# Shaping a nanobody against Ten1

A glutamate on one of the target's helices draws hydrogen bonds from both side chain and backbone of the starting nanobody. That target is nuclear telomere cap complex subunit Ten1 from Pseudomonas, possibly a single domain of it.

Target sequence: MTATRRNYIRTEPPALLTDPLTITLDDHKLEGLNAYRQARHTWLSCEGSHDEKARLHALMVENANALMGFIGAAVQIALGEPDDYAPAEAE

Starting nanobody (VHH): QLQLVESGGGLVQAGGSLRLSCTASGSVGNMGWFRQGPGKEREFVAYITRVLGLKYYADSVKGRFTISRDNAKNTLYLQMNSLKSEDTAVYYCAAQDADDPFRFVWGKGTRVTVSS

Structure prediction before any mutation:
Amino acid sequence: MTATRRNYIRTEPPALLTDPLTITLDDHKLEGLNAYRQARHTWLSCEGSHDEKARLHALMVENANALMGFIGAAVQIALGEPDDYAPAEAE
Amino acid sequence: QLQLVESGGGLVQAGGSLRLSCTASGSVGNMGWFRQGPGKEREFVAYITRVLGLKYYADSVKGRFTISRDNAKNTLYLQMNSLKSEDTAVYYCAAQDADDPFRFVWGKGTRVTVSS
């Protein structure tokens, strides 16, 4: 009677959002946006070695991920959406 | 199932210090602290990225709070100094999923009360 647990994503995609959603980029979100915008410009403008370009790209990506985290948290709270990951069904 | 467990909350006098901890049960990406005071909406406190350790703070806590993490222990910290009555809140640990930056997981919170 041993059930194998497997990861499960809901089979139905999220409902389409049909109403405008407004998220204010306040002090820390605005700081994150500016950091991303500056890191992106620095990466795009780099004429250095491939290692230097890779470091700048990683910086831009990590700033983008931090910004997405700020936005994602705000969206999740605003919509009250459930966690998309659920325990696997017992088999 | 990823879980976040906060600890370190308590009662402290204004001007005092407190250190919060949050341990994740599995792999996490960026992590942060949010708080919700009495009659207020949940608000951002501090955030730290996993790889480069970039730190972000709400203006209300800059210079007083320090966020840090120990990736080997899957643990997030918040050192809170010069506490004010306005810092009274339930403090929540939050973590981005390691592979999905849009997904956040929340802890159950730890209460901090700052008495004057």

Structures and outcomes alike are inferred from computer predictions, not measured. Residues are numbered sequentially along each chain, without an antibody scheme.

The glutamate, target E62, meets binder T49, V51 and L52. Nearby, binder Y47 and Y56 rest against target F70, while binder P101, F102 and F104 cover the helical stretch from target M68 to V75. Every replacement is made in the binder, on the running best, which begins as this starting design.

## Trial 1

Q: If the running best acquires P101L, which way is binding predicted to move?

A: Sharply upward, and the replacement is carried forward. Proline touches target M68; leucine keeps that contact and adds target N65. Elsewhere, binder F34 gains target A73 and I77, and binder R42 also reaches I77. A longer nonpolar side chain on a freer backbone may help the nanobody settle along the helix.

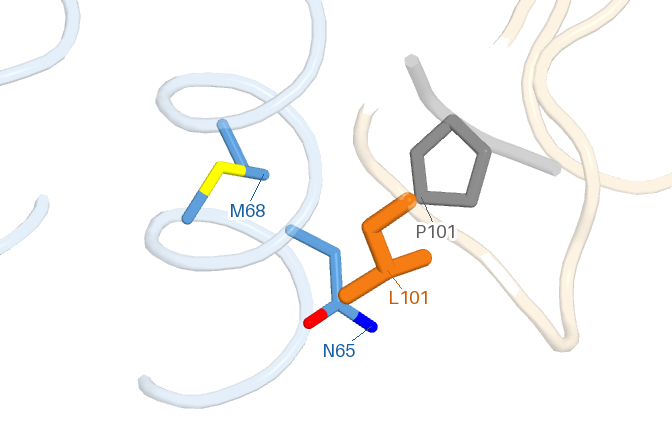
P101L beside target N65 and M68, with the old side chain gray, the new one orange and target residues blue. Dashes in these pictures mark polar contacts in a single prediction; the text goes by what most predictions agree on, which may be fewer bonds.

## Trial 2

Q: Is predicted binding impaired by Y47W, L52I and Y56H?

A: Yes, severely. Binder Y56 lies against target E31 and F70 and hydrogen-bonds to N63, whereas histidine finds no lasting partner. Binder W47 keeps target F70 but loses A66, and isoleucine preserves leucine's contacts. The nanobody shifts, losing target I77. The tyrosine replacements are the likelier causes, though neither is isolated.

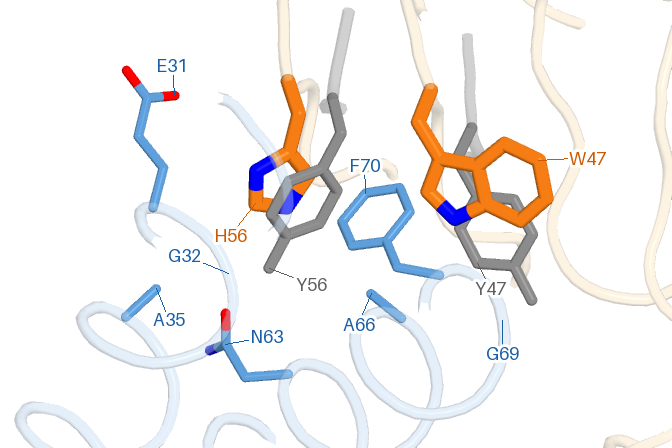
Y56H and Y47W with target E31, N63, A66 and F70.

## Trial 3

Q: Tighter or looser modelled binding after V51H, L54N and Y56N?

A: Much looser. Binder H51 keeps the backbone hydrogen bond to target E62 but loses valine's packing. Binder N54 adds a hydrogen bond to target N63, while N56 merely grazes target A35 and N63, and the nanobody moves. The new polar contact apparently cannot make up for the lost packing.

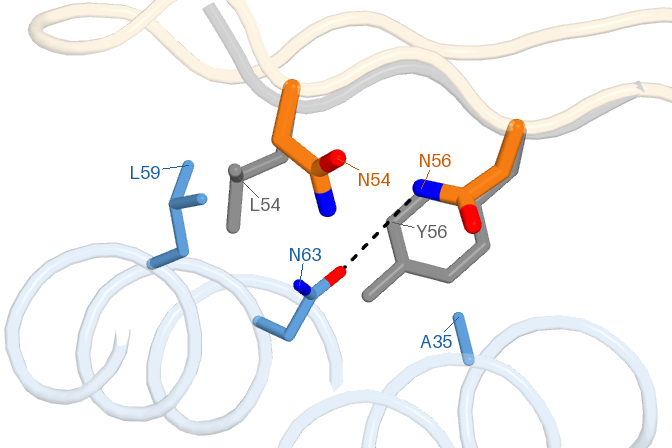
Y56N and L54N near target A35, L59 and N63, with the old binder laid onto the new pose.

## Trial 4

Q: Suppose the running best takes on N30D, L52G and F104L: where does predicted binding go?

A: Upward, and this becomes the running best. Binder D30 turns a faint contact into a hydrogen bond with the backbone of target A66. Binder L104 gives up target G69, keeps A73 and adds a backbone hydrogen bond with Q76.

Glycine at binder position 52 sheds leucine's hold on target L59 and E62, but binder G53 now bonds to E62 and binder L54 leans on E62 and N63. Glycine's flexibility may allow that rearrangement, although the credit cannot be divided.

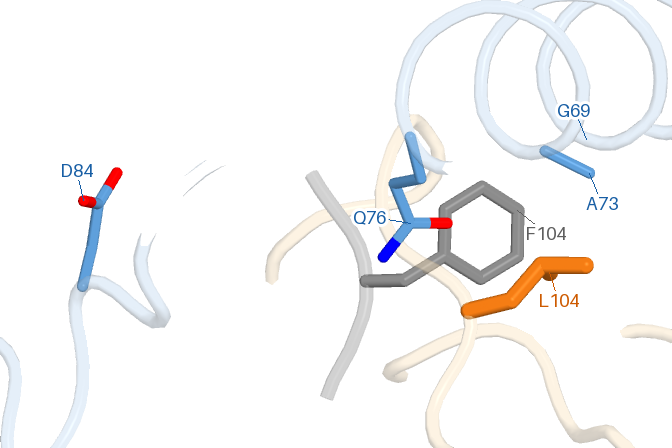
F104L with target G69, A73, Q76 and D84.

## Trial 5

Q: Is computed binding impaired by T49Y, V51H and D100M?

A: Yes, greatly, and the variant cannot be placed reliably. In the running best, binder T49 and V51 sit against target E62, with T49 hydrogen-bonded to it, and binder D100 bonds to target Y85. Rings may crowd the glutamate, and methionine is a poor substitute for a carboxylate.

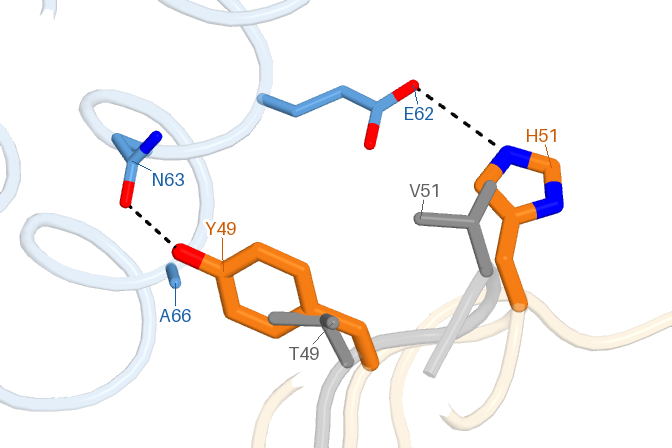
T49Y and V51H near target E62, N63 and A66.

## Trial 6

Q: Should we expect tighter or looser binding after T49N, Y56S and R103K?

A: Far looser, with no dependable arrangement of the complex. The replacements disturb threonine's bond to target E62, tyrosine's coverage of target H28, E31, G32 and F70, and arginine's salt bridge to target D83. Serine is probably too small to fill the tyrosine's place, but any of these could contribute.

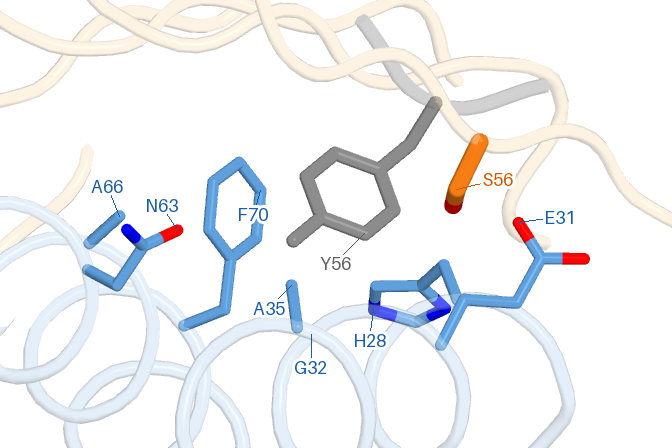
Y56S among target H28, E31, G32 and F70.

## Trial 7

Q: With L54H, Y56T and L101T, which direction would modelled binding take?

A: Steeply downward, and the nanobody's position becomes uncertain. Beforehand, binder L54 touches target E62 and N63, and binder L101 touches target N65. Leucine can lie against the carbon portions of such polar residues, so polar substitutes need not fit better. The loss of binder Y56's broad ring may also matter.

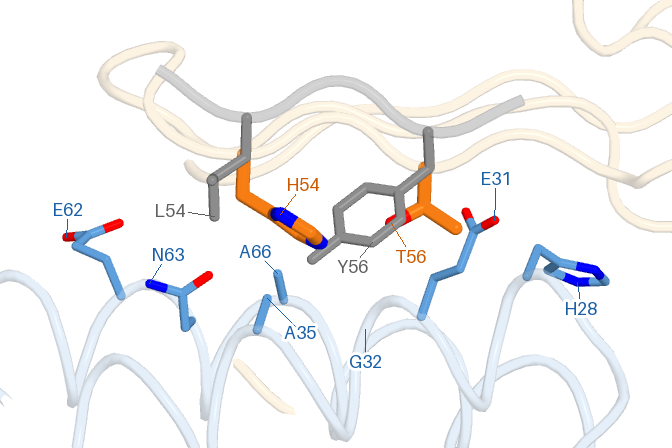
Y56T and L54H near target H28, E31, E62 and N63.

## Trial 8

Q: Do D30N, G53L and L101F impair predicted binding?

A: Yes, heavily. Binder N30 loses the hydrogen bond to target A66. Binder L53 loses glycine's backbone bond to target E62 and only brushes L59. Phenylalanine still meets target N65, so the missing bonds offer a more visible explanation, though an unproven one.

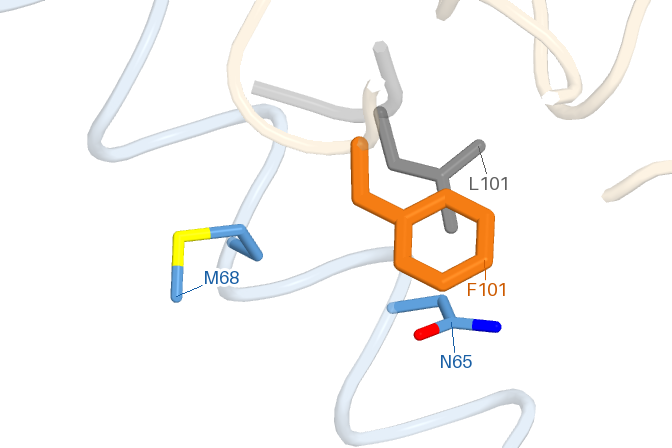
L101F beside target N65 and M68.

## Trial 9

Q: Tighter or looser computed binding after D30P, T49S and L104R?

A: Much looser, and no trustworthy placement emerges. Proline cannot reproduce aspartate's side-chain bond to target A66, serine offers target E62 less surface than threonine, and arginine brings charge to where leucine meets nonpolar target A73. Each is a plausible cost.

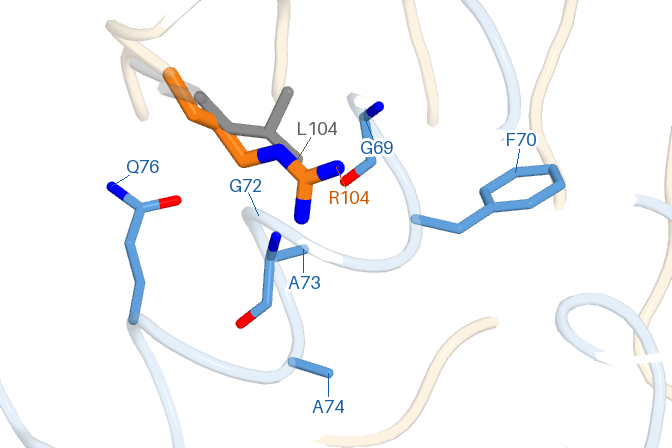
L104R near target G69, A73 and Q76, with the variant laid onto the earlier design's pose.

## Trial 10

Q: If D100P, L101F and L104V enter the running best, how is binding expected to move?

A: Far downward, leaving the new contacts unresolved. The original residues meet target Y85, N65, and A73 with Q76, respectively. All belong to one binder loop, where stiffening the backbone while resizing both leucines may spoil the fit.

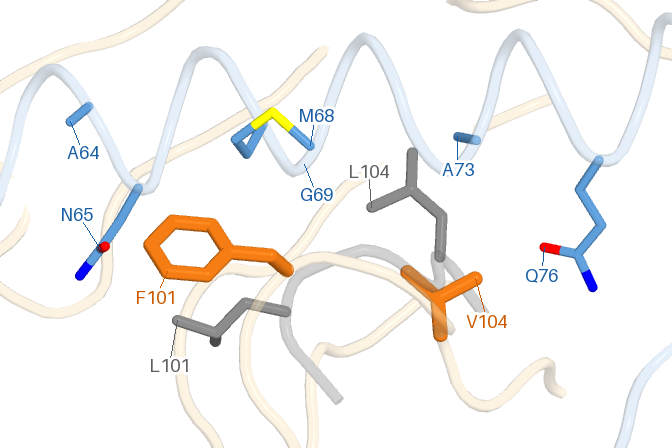
L104V and L101F with target N65, M68, A73 and Q76.

## Trial 11

Q: Is modelled binding impaired by Y47V, L54N and L101M?

A: Yes, badly, and the docking is uncertain. Valine probably cannot span target A66 and F70 as tyrosine does. The leucines that meet target E62, N63 and N65 are replaced too, so the blame remains shared.

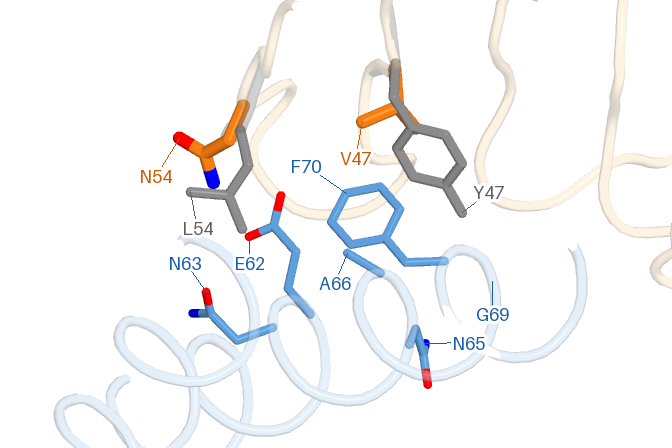
Y47V and L54N near target E62, N63, A66 and F70, with the variant laid onto the earlier design's pose.

## Trial 12

Q: Tighter or looser predicted binding after R50L?

A: Looser. Neither side chain holds a steady contact with the target, yet binder T49 and G53 both lose their hydrogen bonds to target E62. New contacts with target D84 and A73 do not compensate. The arginine may act indirectly, supporting the shape of the loop around the glutamate.

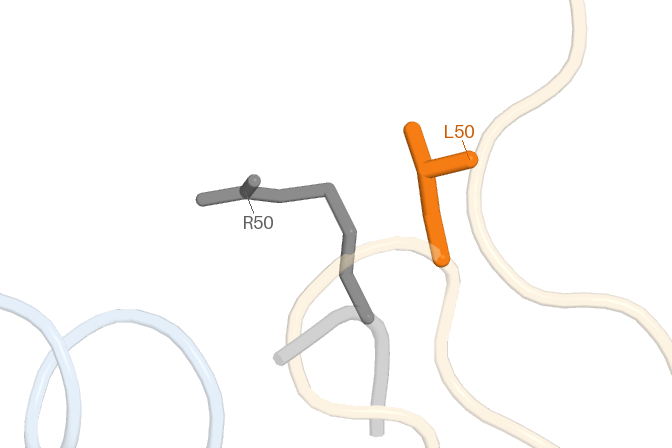
R50L, with no target residue close enough to be drawn.

## Trial 13

Q: Were the running best to acquire G29Y, V51S and D99G, where would computed binding head?

A: Upward, and all three are carried forward. Binder S51 exchanges valine's packing for a hydrogen bond to target E62, a natural pairing of hydroxyl and carboxylate. Binder Y29 just skims target N65, and position 99 has no stable partner before or after.

The nanobody also shifts: its R42, D100 and F102 gain target I77, P14 and L17, respectively, while its G53 and D100 lose their hydrogen bonds. The benefit could come from the serine, the repositioning or both.

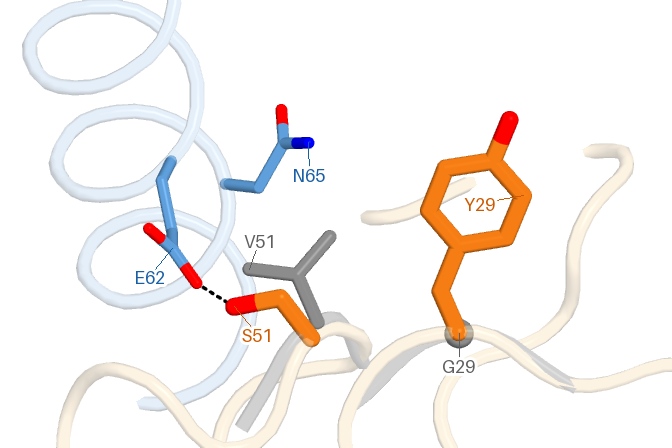
V51S and G29Y near target E62 and N65, with the old binder laid onto the new pose.

## Trial 14

Q: Is predicted binding impaired by G26S, G53F and R103K?

A: No, it is roughly preserved, and the running best stays unchanged. Binder F53 picks up target L59, while serine loses a glancing contact with target N7. Arginine sits near the similarly charged target R10; lysine instead grazes target Q76. These effects may be small or may cancel.

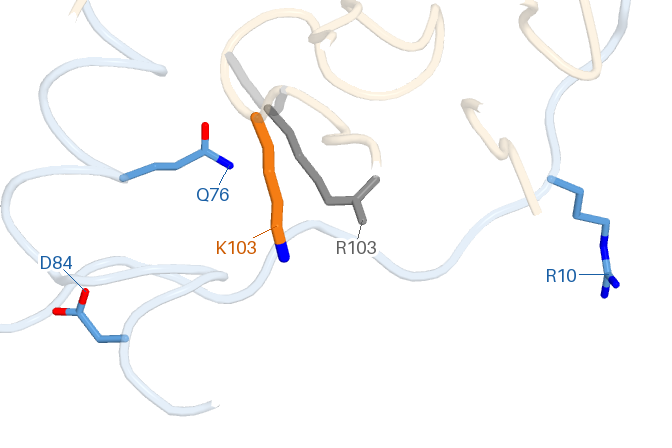
R103K with target R10, Q76 and D84.

## Trial 15

Q: Is binding modelled as tighter or looser after V28T, A98P and L104F?

A: Looser. Binder F104 keeps target A73 and Q76 and adds G69, but binder W106 loses A73. Position 28 still has no steady contact, and proline only brushes target Y8 and I9. The ring may displace W106, or proline may strain the loop; the contacts do not settle it.

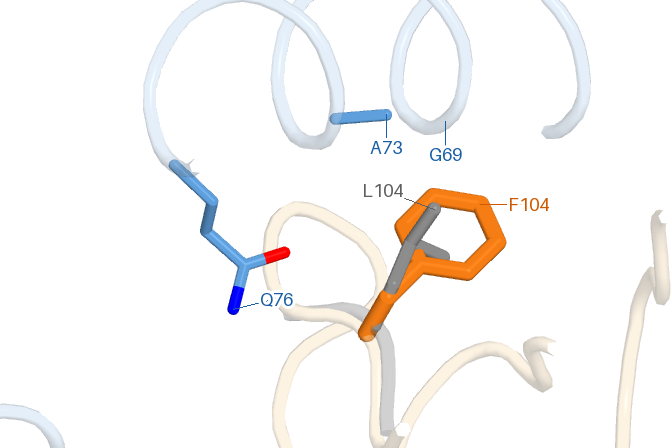
L104F beside target G69, A73 and Q76.

## Trial 16

Q: Given L54N, Y56A and L104W, which way would predicted binding move?

A: Strongly downward, without a reliable binding geometry. Asparagine and alanine remove nonpolar surface that lies against target E62, N63, E31 and F70 in the running best. Tryptophan may also be too bulky beside target A73.

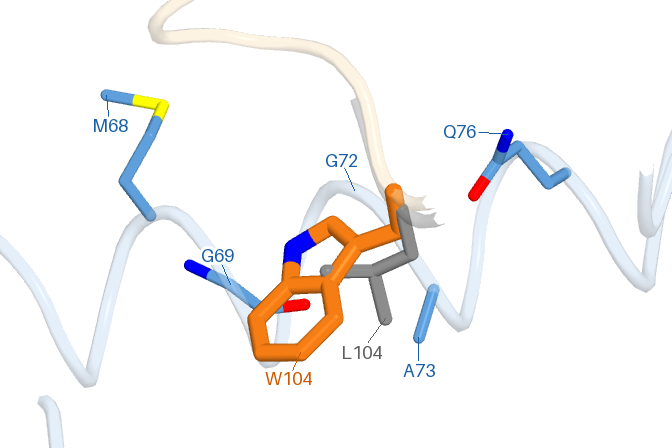
L104W near target G69, G72, A73 and Q76, with the variant laid onto the earlier design's pose.

## Trial 17

Q: Does computed binding suffer from L101P, F102Y and L104F?

A: Yes, greatly. Binder F102 contacts target L17, M68, I71, G72 and V75, whereas tyrosine retains only M68 and G72; its hydroxyl may suit this nonpolar patch poorly. Proline trades target N65 for M68, undoing the replacement from trial 1. Binder F104 again adds target G69 as binder W106 loses A73. The nanobody shifts, and new polar contacts with target E31 and N65 do not rescue it.

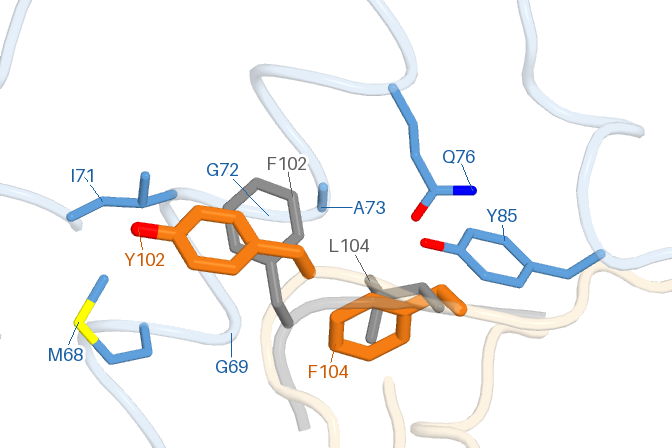
F102Y and L104F with target M68, I71, G72, A73 and Q76.

## What this target wants

The overall best comes from trial 13 and is predicted to bind far better than the start. It carries G29Y, N30D, V51S, L52G, D99G, P101L and F104L.

Final sequence: QLQLVESGGGLVQAGGSLRLSCTASGSVYDMGWFRQGPGKEREFVAYITRSGGLKYYADSVKGRFTISRDNAKNTLYLQMNSLKSEDTAVYYCAAQDAGDLFRLVWGKGTRVTVSS

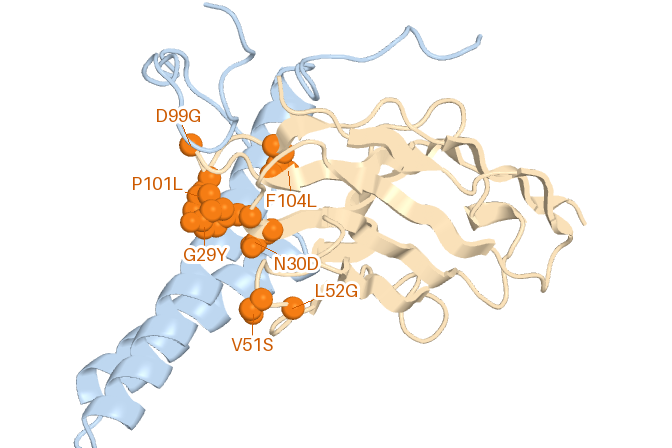
The final complex, with the target pale blue, the binder pale orange and side chains that differ from the start as orange spheres.

The predictions favor small hydroxyl side chains, binder T49 and S51, facing target E62, with L54 packed alongside and D30 bonding to the backbone of target A66. They favor binder Y47 and Y56 around target F70. Along the same helix, they prefer nonpolar binder side chains: L101 against target N65, F102 in the patch around target M68 and V75, and L104 on target A73. Only P101L shows its benefit in isolation; the other preferences rest on grouped replacements.

The predictions argue against bulky rings at binder positions 49 and 51, polar substitutes for L54, a hydroxyl on F102, and aromatic or charged residues at 104. Every variant lacking binder Y56 fares far worse, though always with other changes present. They also favor keeping binder R50, which appears to support the interface without steadily touching the target.